# A nanobody against a bacterial PilT domain protein

The target was a bacterial PilT domain protein. The site lay across several helices and neighbouring loops, mixing hydrophobic side chains, charged residues and accessible backbone.

Target sequence: MKLLLDTHVLIWVFDGSADLATTAKEVIADGRNEVFVSAVTAWEIAIKRSLGKLELRGDYQRGLTLYRFTPLAISTEHALATETLPPHHADPFDRLLIAQATLEGLTIISRDARFADYGVELIKA

Starting nanobody (VHH): QLQLVESGGGLVQAGGSMRLSCAASRNIEDDPVGWHRQAPGKQRELVAKISILTISYADSVKGRFTISRDNTKNTVYLQMNSLKVEDTAVYYCAATEPLSLPTYWGQGTQVTVSS

Modelled complex:
Amino acid sequence: MKLLLDTHVLIWVFDGSADLATTAKEVIADGRNEVFVSAVTAWEIAIKRSLGKLELRGDYQRGLTLYRFTPLAISTEHALATETLPPHHADPFDRLLIAQATLEGLTIISRDARFADYGVELIKA
Amino acid sequence: QLQLVESGGGLVQAGGSMRLSCAASRNIEDDPVGWHRQAPGKQRELVAKISILTISYADSVKGRFTISRDNTKNTVYLQMNSLKVEDTAVYYCAATEPLSLPTYWGQGTQVTVSS
Repeated sequence: MKLLLDTHVLIWVFDGSADLATTAKEVIADGRNEVFVSAVTAWEIAIKRSLGKLELRGDYQRGLTLYRFTPLAISTEHALATETLPPHHADPFDRLLIAQATLEGLTIISRDARFADYGVELIKA
Repeated sequence: QLQLVESGGGLVQAGGSMRLSCAASRNIEDDPVGWHRQAPGKQRELVAKISILTISYADSVKGRFTISRDNTKNTVYLQMNSLKVEDTAVYYCAATEPLSLPTYWGQGTQVTVSS
């Protein structure tokens, strides 16, 4: 499977959080699956750090390498596709993840059940 | 397997300071590591956690305790300042390998804060 993590799921993975569902852990850890992390997540984390809402002690890129997560760039096509999404979310970060998942054929891993309202495949975190 | 050994516990007067050490049998630079404590008759609680992205503390110790890591010694520390009688507990170090199911625990070290 080709998976796309939302920002909260990535943070839970890095923290070793018990909040992440066992089923999601198993799918992410399965070496047969390809796990993507969007540049949207890097951007959201950067914003939280700049506002003092997240204290990073380690290297974000090192975290991606450790877990063999594939960075996913944002294309112009990804960005423009957000225009036609139904208005279920107001959060521009989530809307961009949905557009990327749709265009790239990715399954989203998230706790937010509303992602399924866009017709994307969702694995509950 | 990962082995964790706590040290540094003992008896200290209220208002004092103490540093606990958790020595790991391998490099744990990338592993989430937490300090937990269990007071008599209480459930074990997370006190402090250090991960690849974040450091966090329980509200009851925030501003008094500091978690840190020395990767050259494969050791995680808990600096405890302004100790209170309520901080009396067995302190345990715990580590989780990335995306691993088992959590590895140390044997614990007793901290006793006397008035």

All structures and outcomes here were computed, so each verdict reflects a predicted interface rather than a measured affinity. Residues are numbered sequentially along each chain, not by an antibody scheme.

In the starting model, the binder's CDR1 formed salt bridges with target Arg62, CDR2 lay against target Phe14, Asp15 and the loop around Arg57, and CDR3 reached target Tyr67. Each step was made on the current lead and judged against it.

## 1. E29Y

The CDR1 substitution E29Y left predicted affinity essentially unchanged. Glutamate had rested against target Arg62 and formed a salt bridge with it, while tyrosine kept only the packing. The charge therefore seemed dispensable, but the starting design remained the current lead.

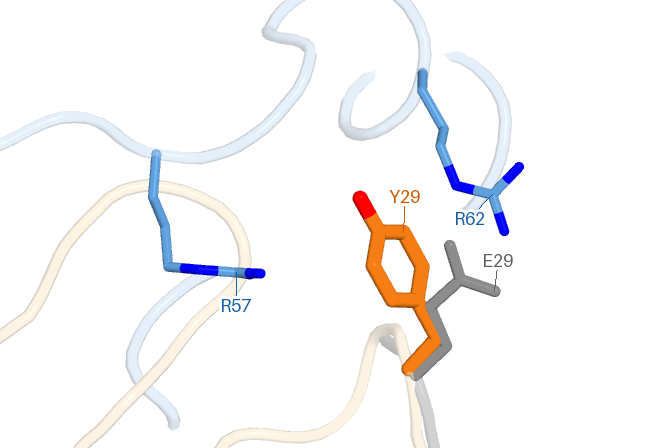
E29Y beside target Arg57 and Arg62, with the old side chain in gray, the new one in orange and target residues in blue. Only one of the repeated predictions is pictured each time, with dashes for its possible hydrogen bonds; the description keeps to bonds found in a majority of the models.

## 2. L53N

With L53N in CDR2, the binder was predicted to bind more weakly. Leucine had lain against target Phe14 and Leu56, its backbone hydrogen-bonded to that of Arg57. The variant could not be placed reliably, but a polar amide was plausibly a poor partner for that hydrophobic surface.

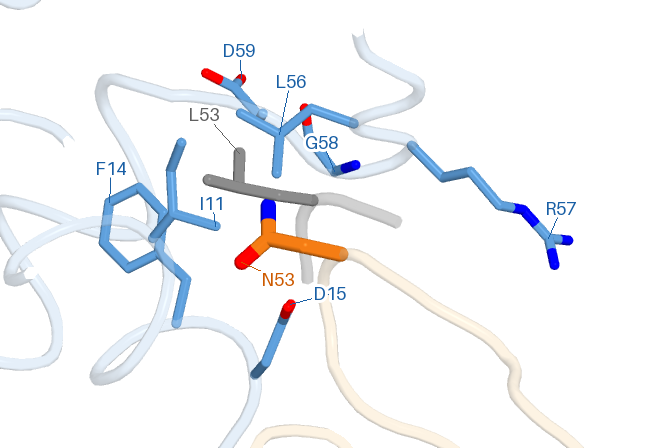
L53N with target Phe14, Leu56 and Arg57.

## 3. E29G

Predicted affinity fell with E29G, and no dependable binding geometry emerged. Since tyrosine had been tolerated, the likely need was for a side chain to lean on target Arg62, although glycine may also have loosened CDR1.

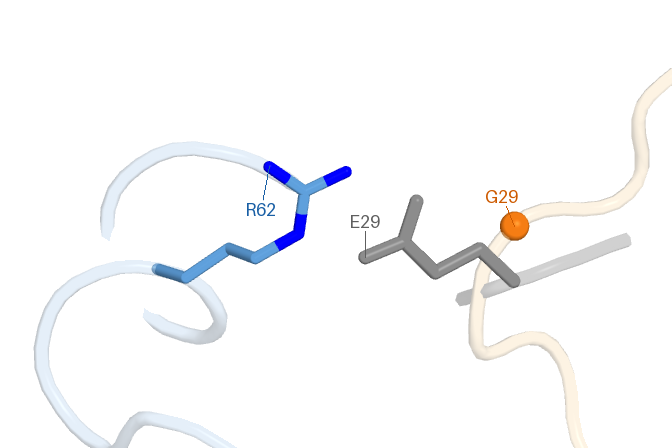
E29G near target Arg62, with the variant superposed on the earlier design's pose.

## 4. I52H

I52H, in CDR2, lowered predicted affinity. Isoleucine had made a nonpolar contact with target Phe14, which a flat, more polar imidazole might reproduce poorly. The variant's position was too uncertain to check this.

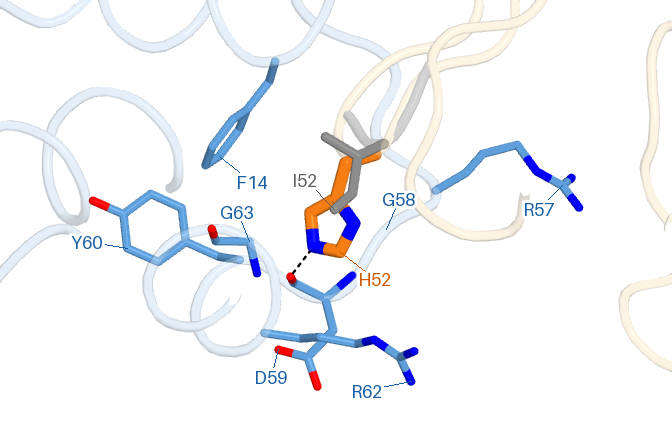
I52H among target Phe14, Arg57, Gly58 and Gly63.

## 5. S51Q

The S51Q variant was predicted to bind more weakly. This CDR2 serine had sat against target Asp15 and hydrogen-bonded to it. Glutamine can also donate hydrogen bonds but may have been too long for the space; there was no trustworthy model to inspect.

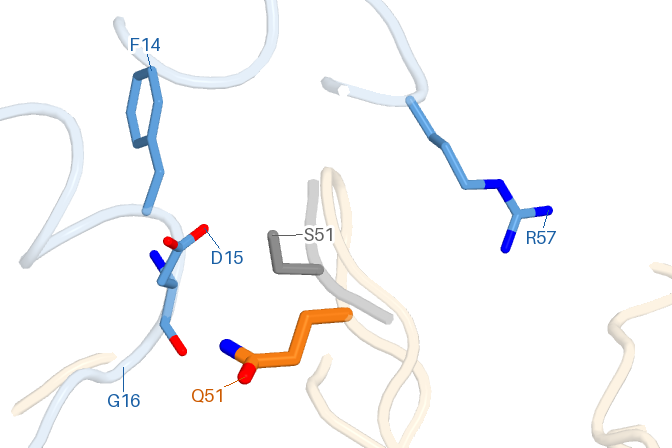
S51Q beside target Phe14, Asp15 and Gly16.

## 6. L99P

Predicted affinity rose with L99P in CDR3, and this variant became the current lead. Leucine had touched target Val13, Ile28, Ala29 and Tyr67, whereas proline lay against Tyr67 and Arg68.

Elsewhere, binder Ile52 gained a backbone hydrogen bond with target Arg57 and packing against Gly58. Binder Leu101 reached target Lys25, while binder Asp30 left target Leu66. Proline restricts backbone conformation, and such scattered changes suggested that it helped by reseating the binder.

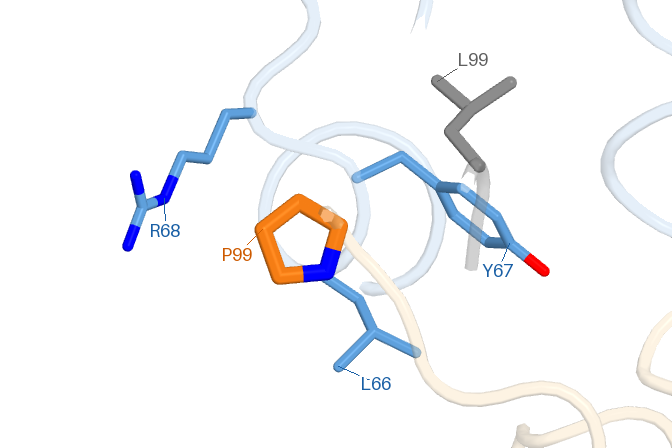
L99P with target Leu66, Tyr67 and Arg68, the old binder superposed on the new pose.

## 7. P32Y

P32Y, in CDR1, caused a large fall in predicted affinity. Proline had fitted against target Asp15 and Gly16, and the tyrosine variant found no convincing placement. The bigger ring may have crowded that close approach, or the loop may have needed proline's rigidity.

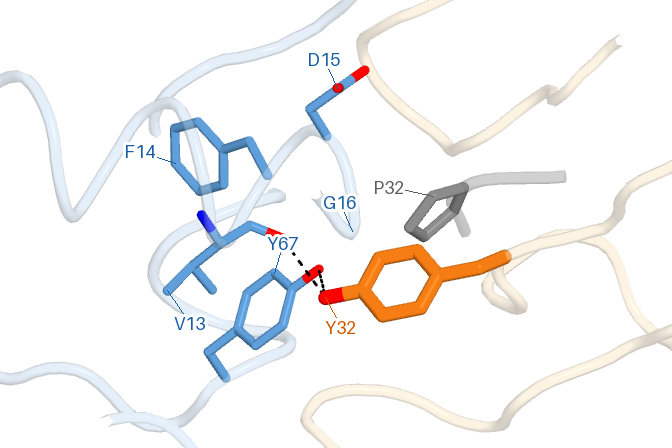
P32Y near target Phe14, Asp15, Gly16 and Tyr67.

## 8. D31Y

With D31Y, also in CDR1, the binder was predicted to bind far more tightly, and the substitution was carried forward. Aspartate had only grazed target Leu66, but tyrosine packed against it. Covering a hydrophobic side chain with an aromatic ring, in place of a nearby carboxylate, was the likely benefit.

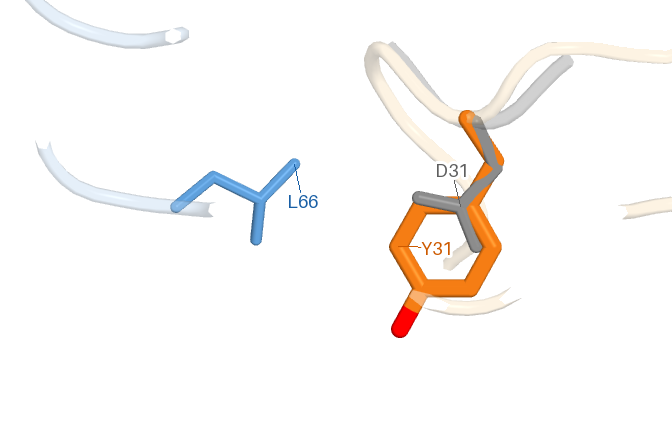
D31Y beside target Leu66.

## 9. L53F

L53F weakened predicted binding. In the current lead, binder Leu53 reached target Ile11, Phe14 and Ile45, with a backbone hydrogen bond to Leu56. Phenylalanine instead met Phe14, Leu56 and Gly63, and its backbone bonded to Arg57. The ring apparently settled differently, in a less favourable fit.

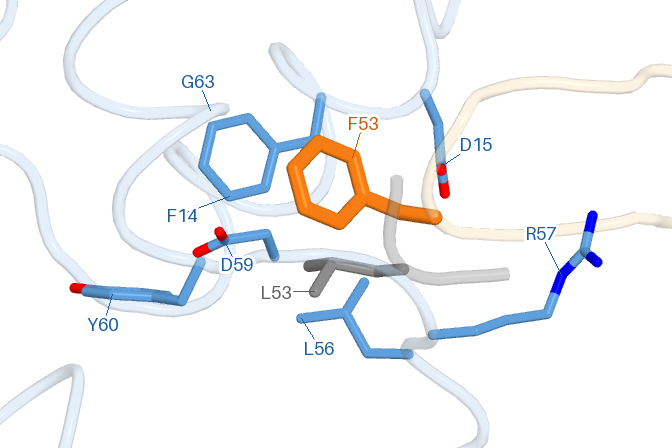
L53F among target Phe14, Leu56, Arg57 and Gly63.

## 10. I52F

Predicted affinity dropped sharply with I52F. Phenylalanine retained isoleucine's packing against target Phe14 and Gly58 and added Gly63. Its backbone still bonded to Gly58 but no longer to Arg57, which paired with binder Leu53 instead. Binder Tyr31 also lost target Leu66, suggesting that making room for the ring disturbed CDR1 as well.

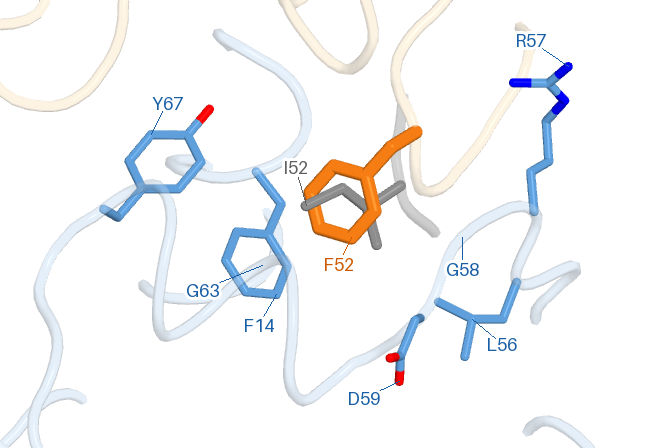
I52F with target Phe14, Arg57, Gly58 and Gly63.

## 11. L53V, T54G and L101Y

Together, L53V and T54G in CDR2 and L101Y in CDR3 raised predicted affinity, and all three entered the current lead. Binder Val53 gave up target Ile11 and Ile45, sat against Phe14 and Asp15, and bonded to the backbone of Arg57 in place of Leu56. Binder Gly54 lost threonine's hydrogen bonds to target Asp15 and Glu55.

Binder Tyr101 added target Ile28 to the contacts leucine had made. Meanwhile binder Lys49 exchanged simple packing on target Asp15 for a salt bridge and a hydrogen bond to its backbone, and binder Ile52 reached target Leu56. This step alone could not apportion the credit.

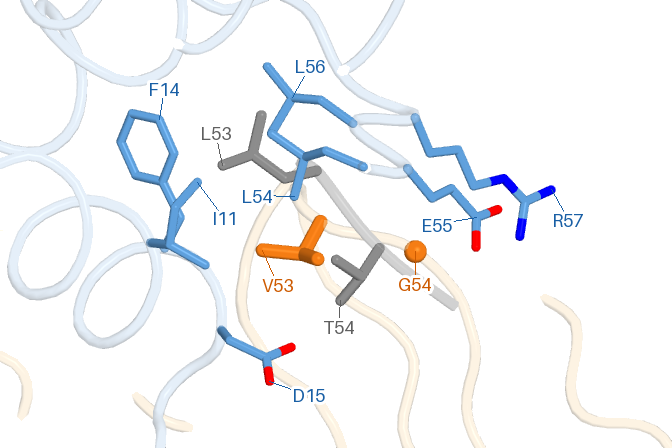
L53V and T54G near target Phe14, Asp15, Glu55, Leu56 and Arg57.

## 12. S51G

The S51G variant was predicted to bind far more weakly. Glycine lost serine's hydrogen bond and packing with target Asp15 and merely brushed Phe14. Binder Glu29 also lost its salt bridge to target Arg62, and binder Tyr31 came off target Leu66. Taken with S51Q, this suggested that a short hydrogen-bonding side chain helped position the binder.

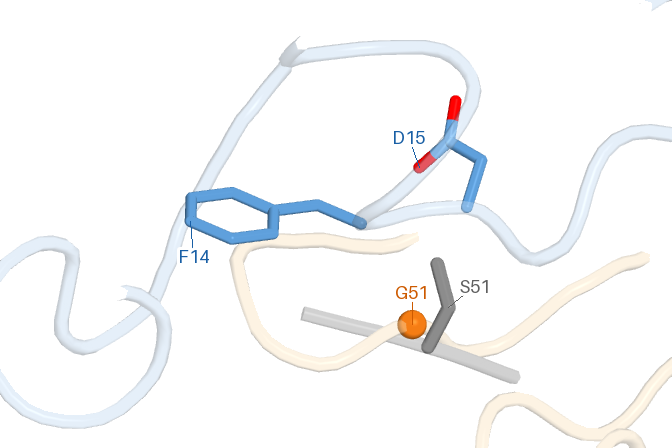
S51G beside target Phe14 and Asp15.

## 13. I52R, V53F and Y101L

Combining I52R, V53F and Y101L sent predicted affinity steeply down. Binder Arg52 lost isoleucine's hydrophobic contacts and backbone pairing and lay against target Arg62, bringing positive charges together. Binder Phe53 met target Phe14, Leu56 and Gly63, while binder Leu101 touched only target Ala29 and Tyr67.

Binder Glu29 lost its salt bridge, Tyr31 its packing and Ser51 its hydrogen bond. Charge repulsion was a plausible contributor, but no single substitution could be blamed from this variant.

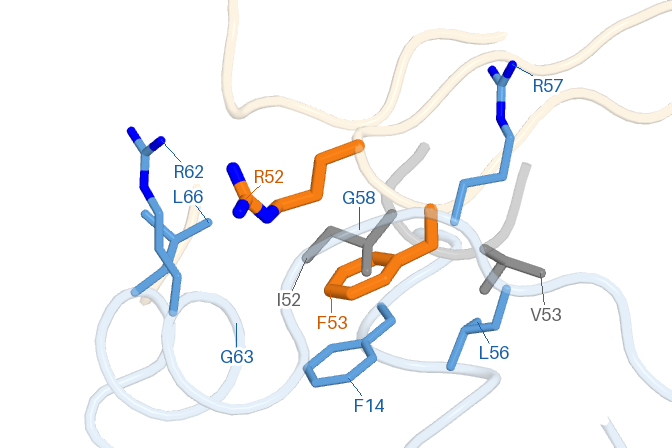
V53F and I52R among target Phe14, Leu56, Arg62 and Gly63.

## 14. V53F

On its own, V53F also greatly reduced predicted affinity. Valine had contacted target Phe14 and Asp15; phenylalanine reached Ile11, Phe14, Ile45 and Leu56 but lacked the backbone bond to Arg57. Binder Ile52 lost target Leu56 too. Broader hydrophobic contact apparently did not compensate for unsettling CDR2.

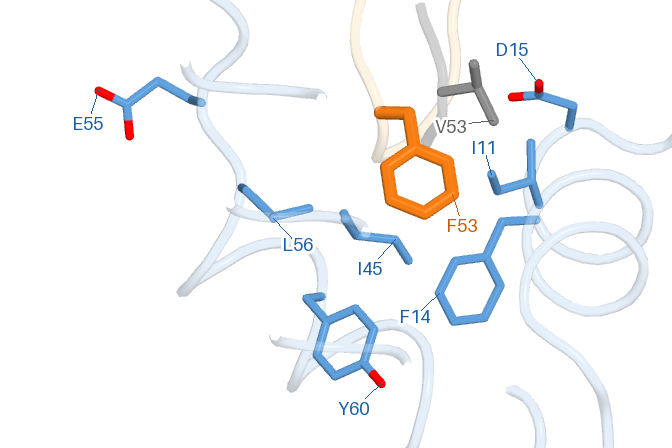
V53F with target Ile11, Phe14, Ile45 and Leu56.

## 15. G54T

Restoring threonine with G54T gave a design predicted to bind far more weakly. Glycine had scarcely touched target Glu55 and Arg57. Threonine pressed against target Asp15, and binder Val53 lost its backbone bond to target Arg57. In this setting, glycine's small size or conformational freedom probably let its neighbour pair with the target.

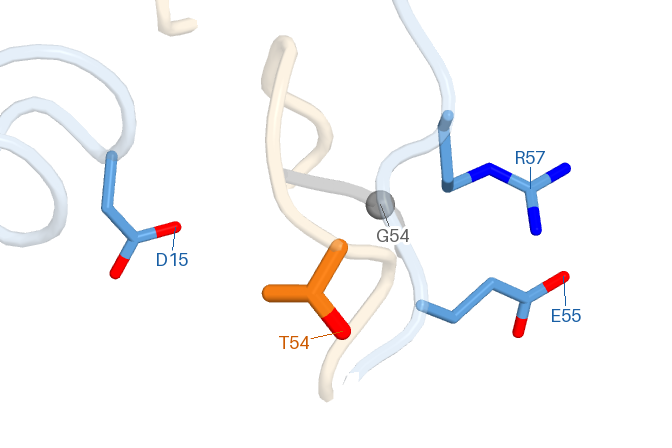
G54T near target Asp15, Glu55 and Arg57.

## 16. Y101L

Predicted affinity rose with Y101L alone, and this reversion became the current lead. Leucine kept the packing against target Lys25, Ala29 and Tyr67, but gave up Ile28 and tyrosine's hydrogen bond to the Lys25 backbone. The contacts did not explain the gain. The result did imply that step 11 owed its improvement to the CDR2 substitutions.

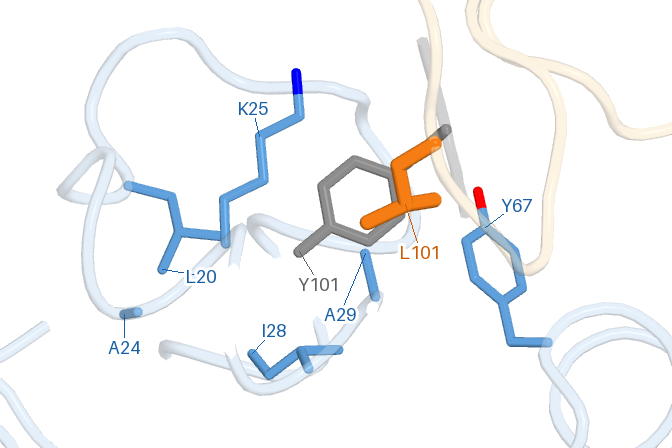
Y101L among target Lys25, Ile28, Ala29 and Tyr67.

## 17. I52M

I52M made no appreciable difference to predicted affinity, so isoleucine stayed. Methionine preserved the packing against target Phe14 and Gly58 and the backbone bonds to Arg57 and Gly58, trading Leu56 for Gly63. A flexible nonpolar chain seemed able to fit where the rings had not.

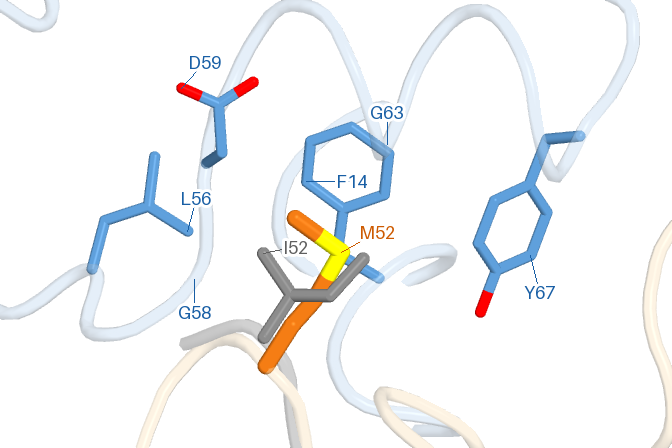
I52M with target Phe14, Leu56, Gly58 and Gly63.

## 18. V53L

With V53L, the binder was predicted to bind more weakly. Leucine kept valine's contacts with target Phe14, Asp15 and Arg57 and even added Ile11, so no lost interaction accounted for the fall. A preference for a compact hydrophobic residue would, however, fit the asparagine and phenylalanine results too.

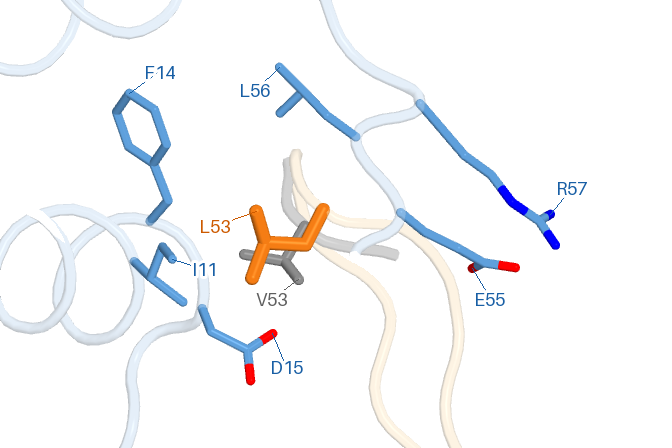
V53L beside target Ile11, Phe14, Asp15 and Arg57.

## 19. G54L

G54L brought a large drop in predicted affinity. Unlike glycine, the new leucine packed against the target's own Leu54 and Leu56. But binder Ser51 abandoned target Asp15 for the backbone of Phe14, and binder Tyr31 lost target Leu66, which binder Asp30 now touched. As with threonine, a side chain here seemed to gain local contact at the expense of better interactions elsewhere.

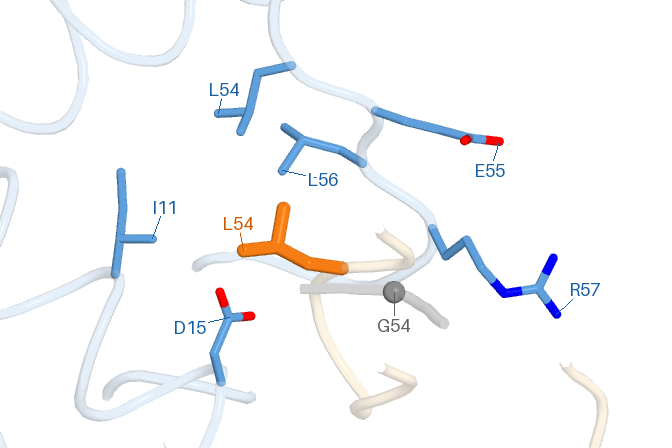
G54L near target Asp15, Leu54, Glu55 and Leu56.

## The final design

The best design overall came from step 16 and differed from the start by D31Y, L53V, T54G and L99P. It was predicted to bind far more tightly than the starting nanobody, and its interface was modelled with confidence.

Final sequence: QLQLVESGGGLVQAGGSMRLSCAASRNIEDYPVGWHRQAPGKQRELVAKISIVGISYADSVKGRFTISRDNTKNTVYLQMNSLKVEDTAVYYCAATEPPSLPTYWGQGTQVTVSS

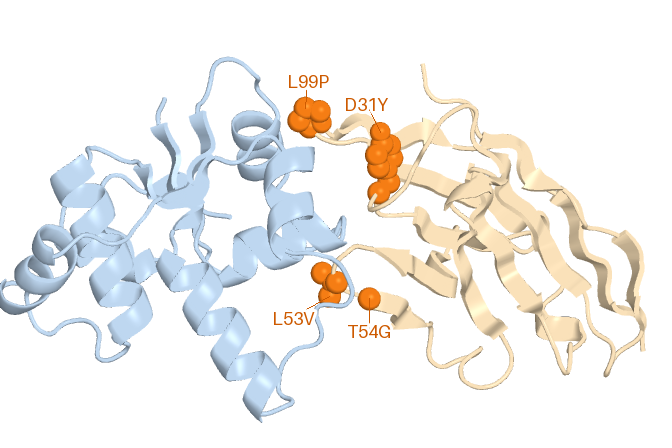
The final complex, with the target in pale blue, the binder in pale orange and the side chains that differ from the start as orange spheres.

## What this target wants from a binder

The predictions favoured a compact CDR2 that covered target Phe14 and paired its backbone with target Arg57 and Gly58. Binder position 52 suited a nonpolar, non-aromatic chain, either isoleucine or methionine. Position 53 did best with valine, and position 54 with glycine, despite its minimal contact. Beside them, target Asp15 was held by the short hydroxyl side chain of binder Ser51 and by binder Lys49, which was never varied.

In CDR1, the models preferred tyrosine at 31 against target Leu66 and proline at 32 against target Asp15 and Gly16. Binder Glu29 and Asp30 paired with target Arg62, although a substantial side chain seemed more important than charge at 29. In CDR3, proline at 99 and leucine at 101 were favoured, gathering with binder Pro98 around target Tyr67.

The predictions disfavoured aromatic rings at binder positions 32, 52 and 53, asparagine at 53, threonine or leucine at 54, glutamine at 51, and glycine at 29 or 51. Arginine at 52, close to target Arg62, was suspect but never tested alone. Extra contacts were generally a poor bargain when they cost the CDR2 backbone pairing or the contact between binder Tyr31 and target Leu66.